The binding site on this peptidase poses a problem of mixed chemistry. Its helices carry leucine, tyrosine and alanine among acidic and basic side chains, while neighbouring loops and a strand add the N-terminal methionine, a histidine and exposed backbone. A binder must cover the nonpolar atoms without leaving the polar ones unpaired. Here the binder is a nanobody of 116 residues. Its structures are computed, as is every gain or loss in binding, and none has been checked by experiment.

The target sequence is: MIASFRHKGLKKLYEQGDRSKIAADYADKIERILARLDQAADPADMDLPGYRLHGLKGDLKGFWSVTVSGNWRIIFRFDDGHADDVDLIDYH

The starting nanobody is: QVQLQESGGGLVQAGGSLRLSCAASGNTYSISSMGWYRQAPGKEREFVAGINDRGTSYADSVKGRFTISRDNAKNTVYLQMNSLKPEDTAVYYCAARLAGELRFYWGQGTQVTVSS

A model of the two together, with the target as the first chain:
């Protein structure tokens, strides 16, 4: 389950299937990531080939990161069986 | 394709309780999760509670007051709402997601009004 989003475009995609705020080249991958995250019971369920799941440090301590493409990441917190503060960031 | 029908909404005094129900019909075998969202006037729809085969989840604002449960034989989810507050006033929507689909299927909503 995903309880909250920092990114409004991801929220529209997750709740409504509305891709209009997501770059077309990434939309299929982002949908798959969100669908997997929706079913996750803990962060380890996101440890799939090509996702490069890892914990973040510094200002984003407490977040997990998975790779969308290139420098783009989906980041999230995970608490009590759900993901929170889901965001799409450009991580150089 | 799945259809969702909510029931149990109404007017209740603060501190009171309500139980919402959501019956699913159609392609219910493929349902991967169900949940409750709510929308107050002028606000975005927000998550309340969810349930799947891995467990339950609650928004922080309702933890300890609301309980989601499921009757798999009836393809029905329930939301027990206790210790209701005026800020819980909203239209409550049932949502279901089918396996392999990102979007939710939504019910028509049921009004919950909590008076002080």
């Amino acid at each position: 389950m995903i309880a909250s989003f920092r990114h409004k475009g991801l929220k529209k995609l997750y709740e409504q299937g509305d891709r209009s705020k997501i770059a077309a080249d990434y939309a299929d991958k982002i949908e798959r990531i969100l669908a997997r995250l929706d079913q996750a019971a803990d962060p380890a369920d996101m440890d799939l080939p090509g996702y490069r799941l890892h914990g973040l440090k510094g200002d984003l301590k407490g977040f997990w990161s998975v790779t969308v493409s290139g420098n783009w990441r989906i980041i999230f917190r995970f608490d009590d069986g759900h993901a929170d503060d889901v965001d799409l960031i450009d991580y150089h | 394709q799945v259809q969702l029908q909510e029931s149990g909404g109404g007017l209740v005094q603060a501190g009171g309780s309500l139980r919402l129900s959501c019956a699913a019909s159609g392609n219910t075998y493929s349902i991967s999760s169900m949940g409750w969202y709510r929308q107050a006037p002028g606000k975005e729809r927000e998550f309340v509670a969810g349930i799947n085969d891995r467990g339950t989840s609650y928004a922080d604002s309702v933890k300890g007051r609301f309980t989601i449960s499921r009757d798999n034989a009836k393809n029905t989810v329930y939301l027990q709402m206790n210790s209701l507050k005026p800020e819980d006033t909203a239209v409550y929507y049932c949502a279901a997601r089918l396996a392999g689909e990102l979007r939710f299927y939504w019910g028509q909503g049921t009004q919950v009004t909590v008076s002080s």

Residues are numbered sequentially along each chain, without an antibody scheme. In the starting model, the nanobody's CDR3 loop lies against the target's helices, and CDR2 reaches the target's Met1, Asp45 and His82. The framework adds salt bridges, from Glu44 to the target's Lys8 and from Lys63 to its Asp80. Each round makes one substitution in the nanobody and compares the result with the working design, the best found up to that point.

The first round puts tyrosine in place of Asn52, a CDR2 residue that only grazes the target's Met1, Asp38 and Gln39. The variant scores below the starting design and is set aside. No reliable pose emerges for the tyrosine, so its contacts cannot be described, although a ring may simply be too large here.

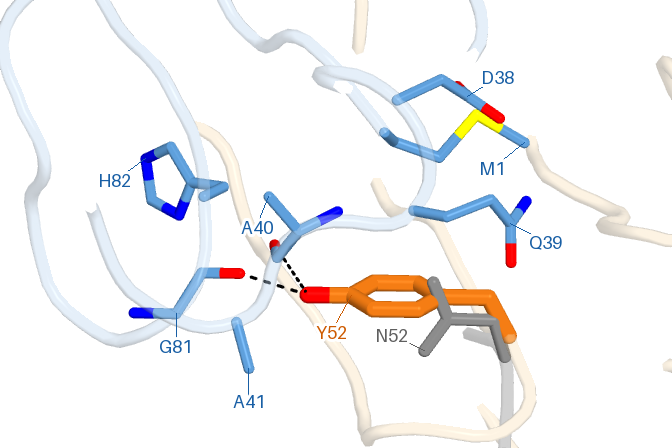
Tyrosine in place of Asn52 near the target's Met1, Asp38 and Gln39, with the old side chain gray, the new one orange and target residues blue. In every panel, a dashed line is a polar contact in that particular model; only those that persist from model to model count as bonds in the text.

In CDR1, asparagine is tried in place of Ser33, which makes marginal contact with the target's Met1 and Asp38. Predicted binding is essentially unchanged, and serine stays. The asparagine rests against Met1 and hydrogen-bonds to Asp38, but such a bond may only repay the cost of taking water from both partners.

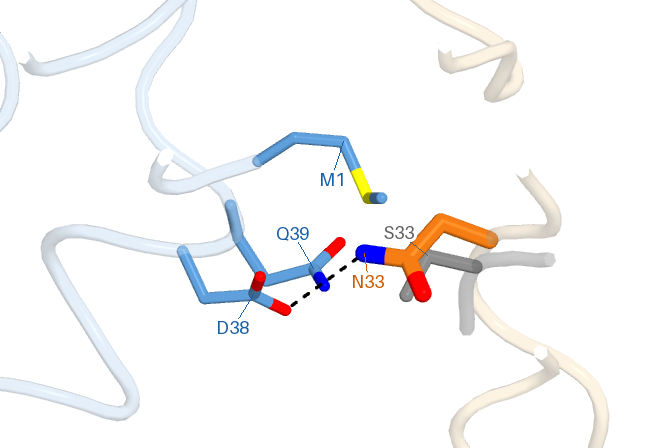
Asparagine in place of Ser33, with the target's Met1, Asp38 and Gln39.

The next round puts phenylalanine in place of Leu102, a CDR3 residue nestled against the target's Leu13, Tyr14, Glu31, Leu34 and Ala35. The modelled interaction gets stronger, and Phe102 enters the working design. The ring touches the same residues, which suggests that it fills this largely nonpolar patch more completely. Elsewhere, the nanobody's Arg54 gains a hydrogen bond to the backbone of the target's Gln39, and its Arg97 stops packing against Asp38 while keeping their salt bridge.

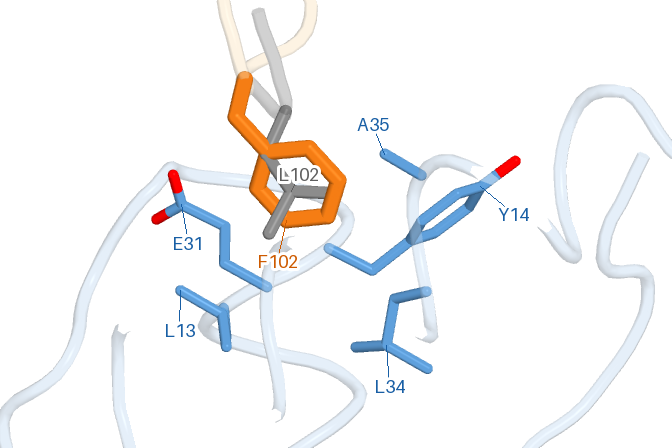
Phenylalanine in place of Leu102, with the target's Leu13, Tyr14, Glu31, Leu34 and Ala35.

Isoleucine is then tried in place of the adjacent Arg103, which skims the target from Tyr14 to Gly17. Predicted binding is weaker, so arginine remains. Isoleucine only brushes Gly17, and the nanobody loses several hydrogen bonds, including one between the backbones of its Phe104 and the target's Glu15. The branched side chain may disturb the shape of CDR3.

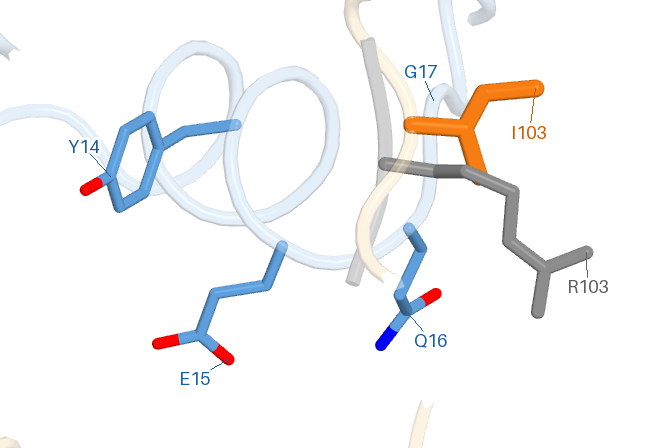
Isoleucine in place of Arg103, with the target's Tyr14 to Gly17.

Another round places arginine in place of Ser32, a CDR1 residue in faint contact with the target's Gln39. This variant scores above the working design and replaces it. Arginine has no firmer hold on Gln39, so the contacts do not explain the gain. Longer-range attraction to the target's acidic residues is one possibility.

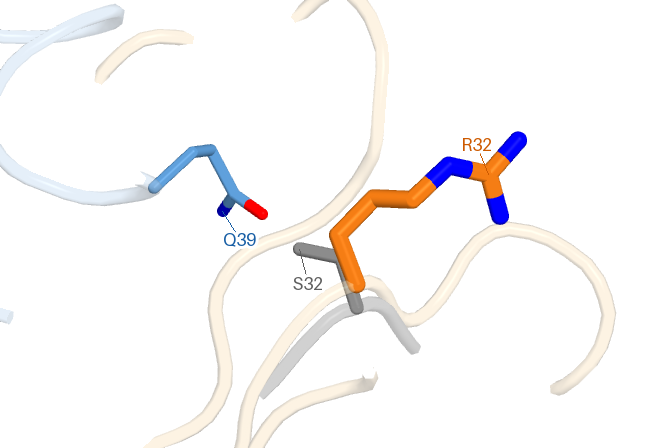
Arginine in place of Ser32, with the target's Gln39.

Position 52 is revisited with lysine in place of the asparagine and its light contacts with the target's Met1, Asp38 and Gln39. The modelled interaction gets weaker, and Asn52 is retained. Lysine lies against Gln39 and bonds to the backbone of the target's Gly81, but the nanobody's Ser57 loses its own bond there. Other contacts appear, while the backbone bond to Glu15 goes. As with tyrosine, a larger residue may crowd this part of the interface.

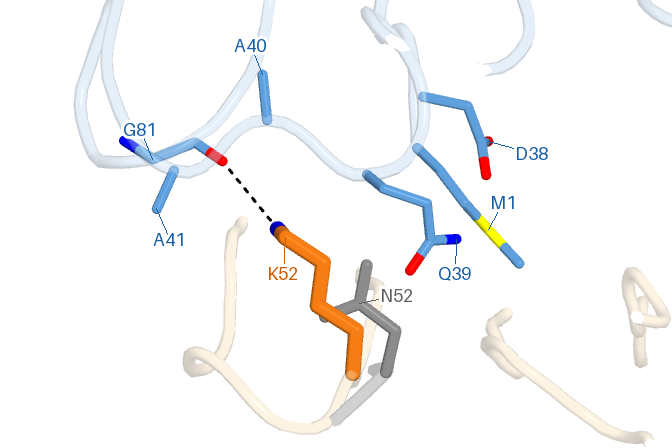
Lysine in place of Asn52, with the target's Met1, Asp38, Gln39 and Gly81.

With Arg32 now present, leucine returns in place of Phe102, on the patch formed by the target's Leu13, Tyr14, Glu31, Leu34 and Ala35. Predicted binding is far weaker, and phenylalanine stays. Leucine reaches the same neighbours, and a new salt bridge from the nanobody's Lys63 to the target's Asp79 does not compensate. How fully the patch is filled appears to matter more than which residues are touched.

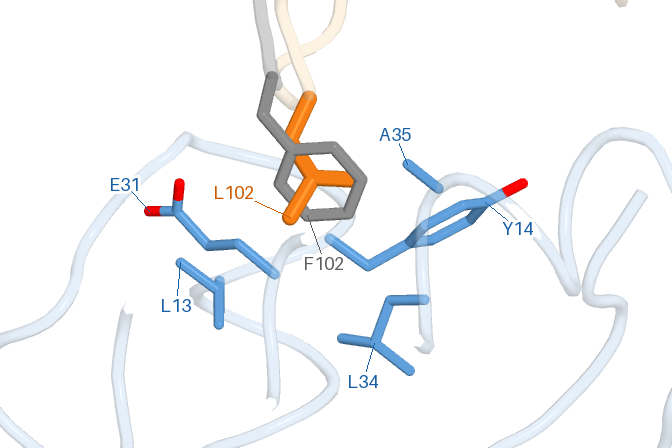
Leucine in place of Phe102, with the target's Leu13, Tyr14, Glu31, Leu34 and Ala35.

Glycine is next tried in place of Ser33, which by now has no persistent contact with the target. The variant scores level with the working design and is not adopted. Glycine makes no lasting contact either, though the nanobody's Ser57 gains a bond to the backbone of the target's Asp80. The hydroxyl of Ser33 seems dispensable.

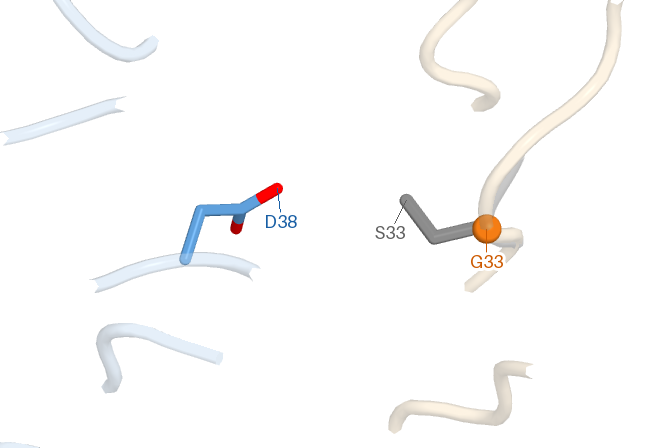
Glycine in place of Ser33, with the target's Asp38.

In CDR2, asparagine goes in place of Ser57, which lies against the target's Met1 and His82 and hydrogen-bonds to the backbone of Gly81. The modelled interaction holds steady, and serine is kept. Asparagine preserves the packing and bonds to the backbone of Met1 instead. Elsewhere, packing on Met1 and Glu15 grows and the nanobody's Asp60 moves away from the like-charged Asp79 of the target, but the salt bridge to Asp38 and the backbone bond to Glu15 are lost. These changes plausibly cancel.

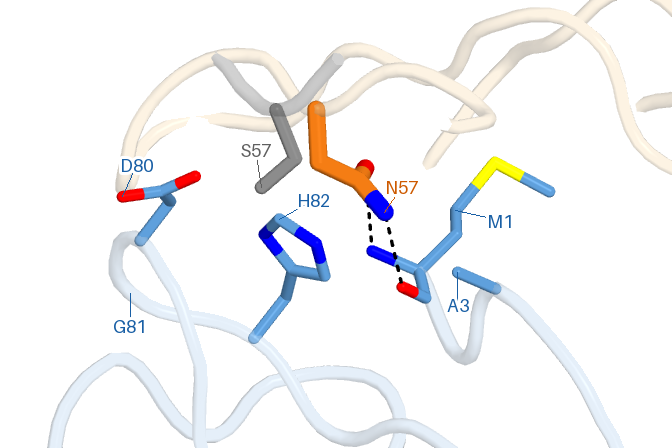
Asparagine in place of Ser57, with the target's Met1, Gly81 and His82.

A further round puts threonine in place of Phe102, whose ring covers the target's patch around Leu13, Tyr14 and Leu34. The variant scores far below the working design and is discarded. Threonine has no dependable pose, so the reason is uncertain, but a small polar residue would be expected to leave much of that nonpolar surface uncovered.

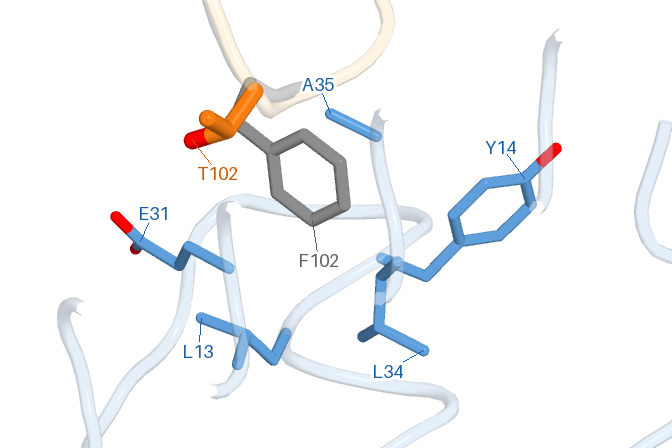
Threonine in place of Phe102, with the target's Leu13, Tyr14, Glu31, Leu34 and Ala35.

Alanine is then tried in place of Ser33, still without a stable partner on the target. Predicted binding is weaker, and serine remains. Alanine also stays clear of the target, so the contacts offer no explanation. Size alone cannot account for it, since both the smaller glycine and the larger asparagine are tolerated.

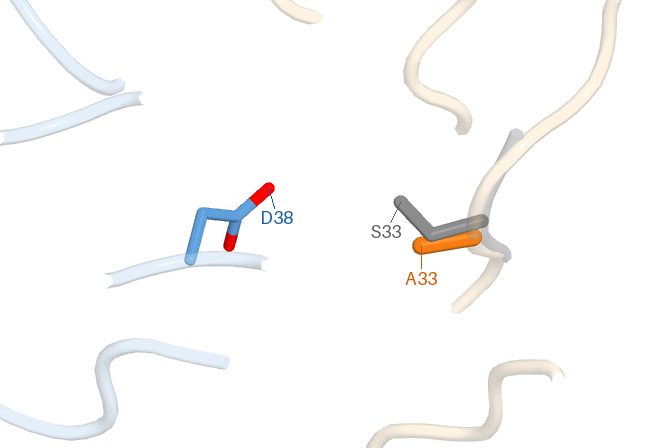
Alanine in place of Ser33, with the target's Asp38.

The following round puts tyrosine in place of Arg97, a CDR3 residue that lies against the target's Tyr14, hydrogen-bonds to its backbone and forms a salt bridge with Asp38. The modelled interaction gets weaker, so Arg97 stays. Tyrosine packs against Tyr14, Ala35 and Asp38 but reproduces neither polar link, and the nanobody's Phe102 loses contact with Leu13 and Tyr14. Although Ser33 picks up a bond to Asp38, the ring probably both removes a useful charge and displaces Phe102.

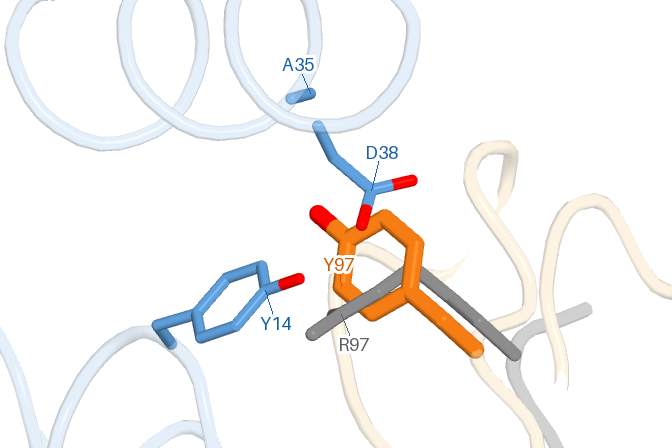
Tyrosine in place of Arg97, with the target's Tyr14, Ala35 and Asp38.

Serine is next introduced in place of Gly50, a CDR2 residue just within reach of the target's Met1. Predicted binding is much weaker, and glycine is retained. Serine presses against Met1, which now also meets the nanobody's Phe104, while Ser57 switches its hydrogen bond from the target's Gly81 to His82. The absence of a side chain at position 50 may be what leaves room for the methionine.

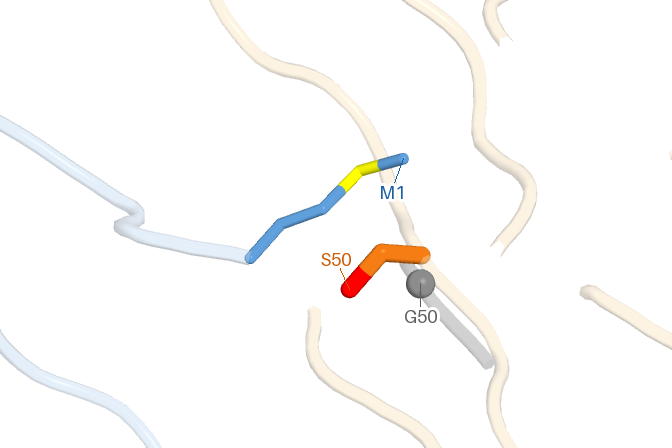
Serine in place of Gly50, with the target's Met1.

Returning to CDR3, a round puts glycine in place of Arg103, which loosely borders the target's Tyr14 to Gly17. The two designs score about the same, and arginine is kept. Glycine grazes the same stretch, along with Leu13, and no contact elsewhere is lost. The arginine side chain therefore seems to contribute little.

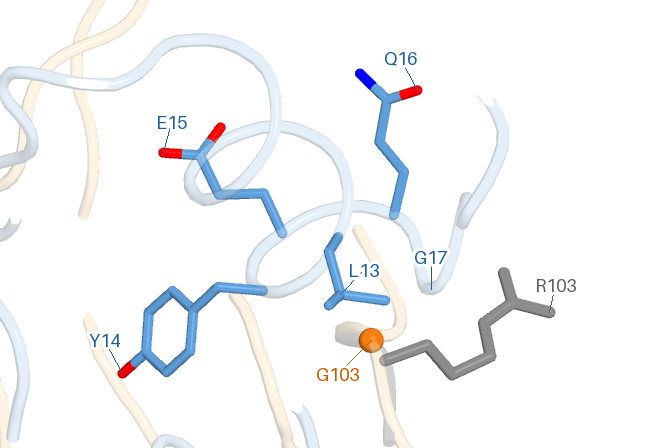
Glycine in place of Arg103, with the target's Leu13 to Gly17.

Tyrosine is also tried in place of Arg103, beside that same stretch of the target. This variant scores far below the working design and is dropped. The ring settles on the target's Gly17 and the nanobody's Glu44 gains contact with Lys11, but the backbone bond from Phe104 to Glu15 disappears, as it does with isoleucine. Branched or aromatic bulk here may pull CDR3 out of position, whereas flexible arginine and tiny glycine fit.

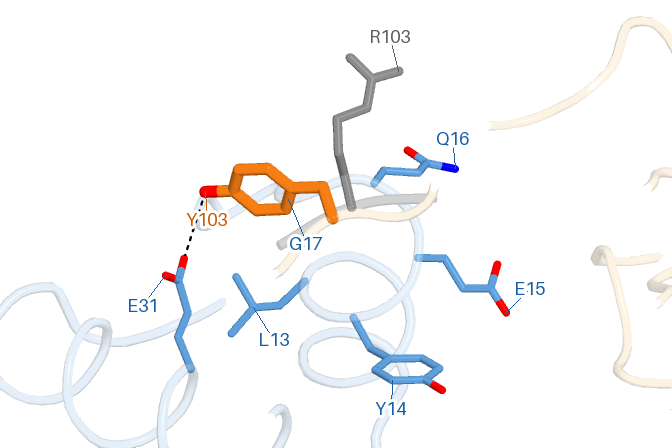
Tyrosine in place of Arg103, with the target's Leu13 to Gly17 and Glu31.

Isoleucine then goes in place of Ser57, which contacts the target's Met1 and His82 and bonds to the Gly81 backbone. The modelled interaction gets weaker, and serine stays. Isoleucine keeps the packing but offers no hydrogen bond, and separating the nanobody's Asp60 from the target's Asp79 does not make up the difference. Given the tolerance for asparagine, this position appears to need a polar group.

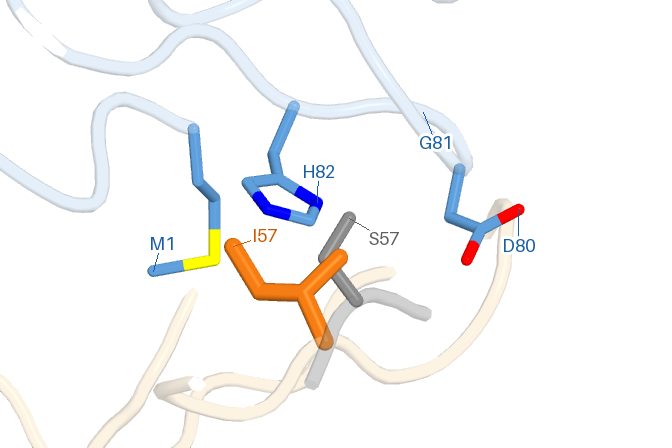
Isoleucine in place of Ser57, with the target's Met1, Asp80, Gly81 and His82.

Nearby in CDR2, asparagine is tried in place of Arg54, which rests on the target's Ala41 and forms a salt bridge with Asp45. Predicted binding is weaker, so arginine remains. Asparagine bonds to the backbone of the target's Gln39 but gives up both of those contacts, and the nanobody's Ser57 loses its bond to Gly81. The shorter, neutral side chain probably lacks both the reach and the charge to engage Asp45.

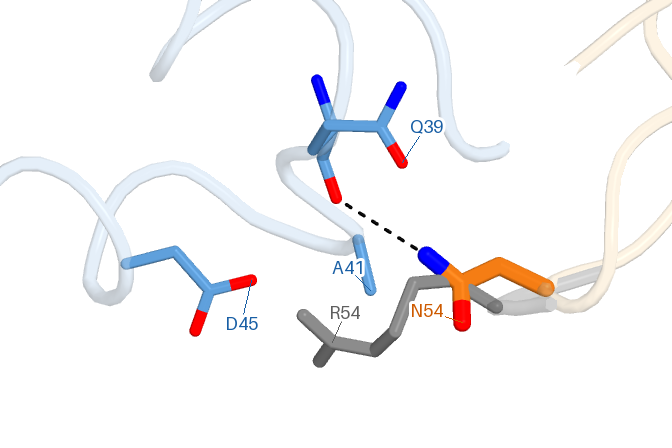
Asparagine in place of Arg54, with the target's Gln39, Ala41 and Asp45.

In CDR3, a round puts asparagine in place of Phe104, which lies against the target's Tyr14 and Glu15 and shares a backbone hydrogen bond with Glu15. The variant scores far above the working design and is adopted. Asparagine keeps the backbone bond and the packing on Glu15 but no longer packs against Tyr14. No new contact of its own explains so large a gain, though a small polar amide may suit the charged glutamate better than a bulky ring does.

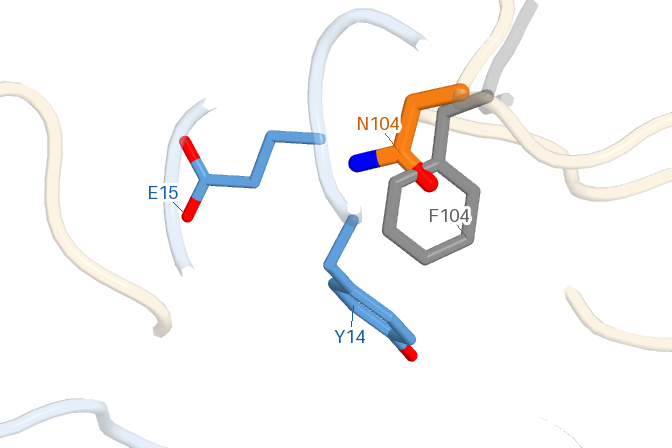
Asparagine in place of Phe104, with the target's Tyr14 and Glu15.

This variant is the best design overall, carrying Arg32, Phe102 and Asn104. Its interface is modelled with confidence, and its predicted binding is far stronger than that of the starting nanobody.

Its sequence is: QVQLQESGGGLVQAGGSLRLSCAASGNTYSIRSMGWYRQAPGKEREFVAGINDRGTSYADSVKGRFTISRDNAKNTVYLQMNSLKPEDTAVYYCAARLAGEFRNYWGQGTQVTVSS

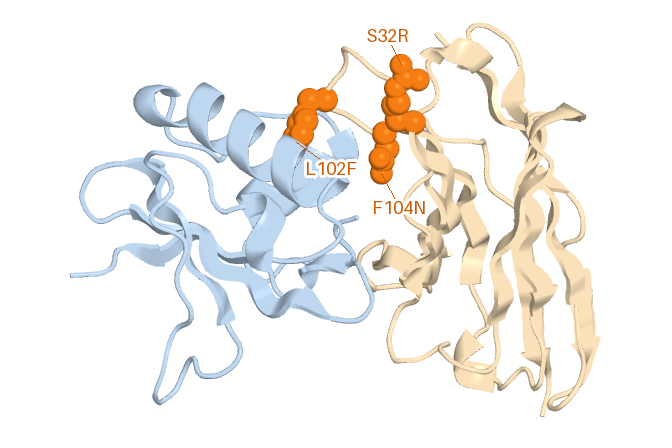
The final complex, with the target pale blue, the nanobody pale orange and the side chains that differ from the start as orange spheres.

For this target, the predictions favor a large nonpolar side chain at nanobody position 102, where phenylalanine covers the target's Leu13, Tyr14, Leu34 and Ala35. Around it they favor polar complementarity: Arg97 opposite the target's Asp38, Arg54 opposite Asp45, a small hydrogen-bonding residue at 57 beside Met1 and His82, and asparagine at 104, with its backbone bonded to Glu15. Arginine at 32 also helps, for reasons the contacts leave open. The framework's salt bridges to the target's Lys8 and Asp80 and its bond to Lys11 persist, although no substitution tests them.

The predictions disfavor a side chain at 50, larger residues at 52, branched or aromatic residues at 103, alanine at 33, and the loss of charge at 54 or 97. They reward bulk on the nonpolar patch, but elsewhere an added contact often comes at the expense of the hydrogen bonds and salt bridges already in place.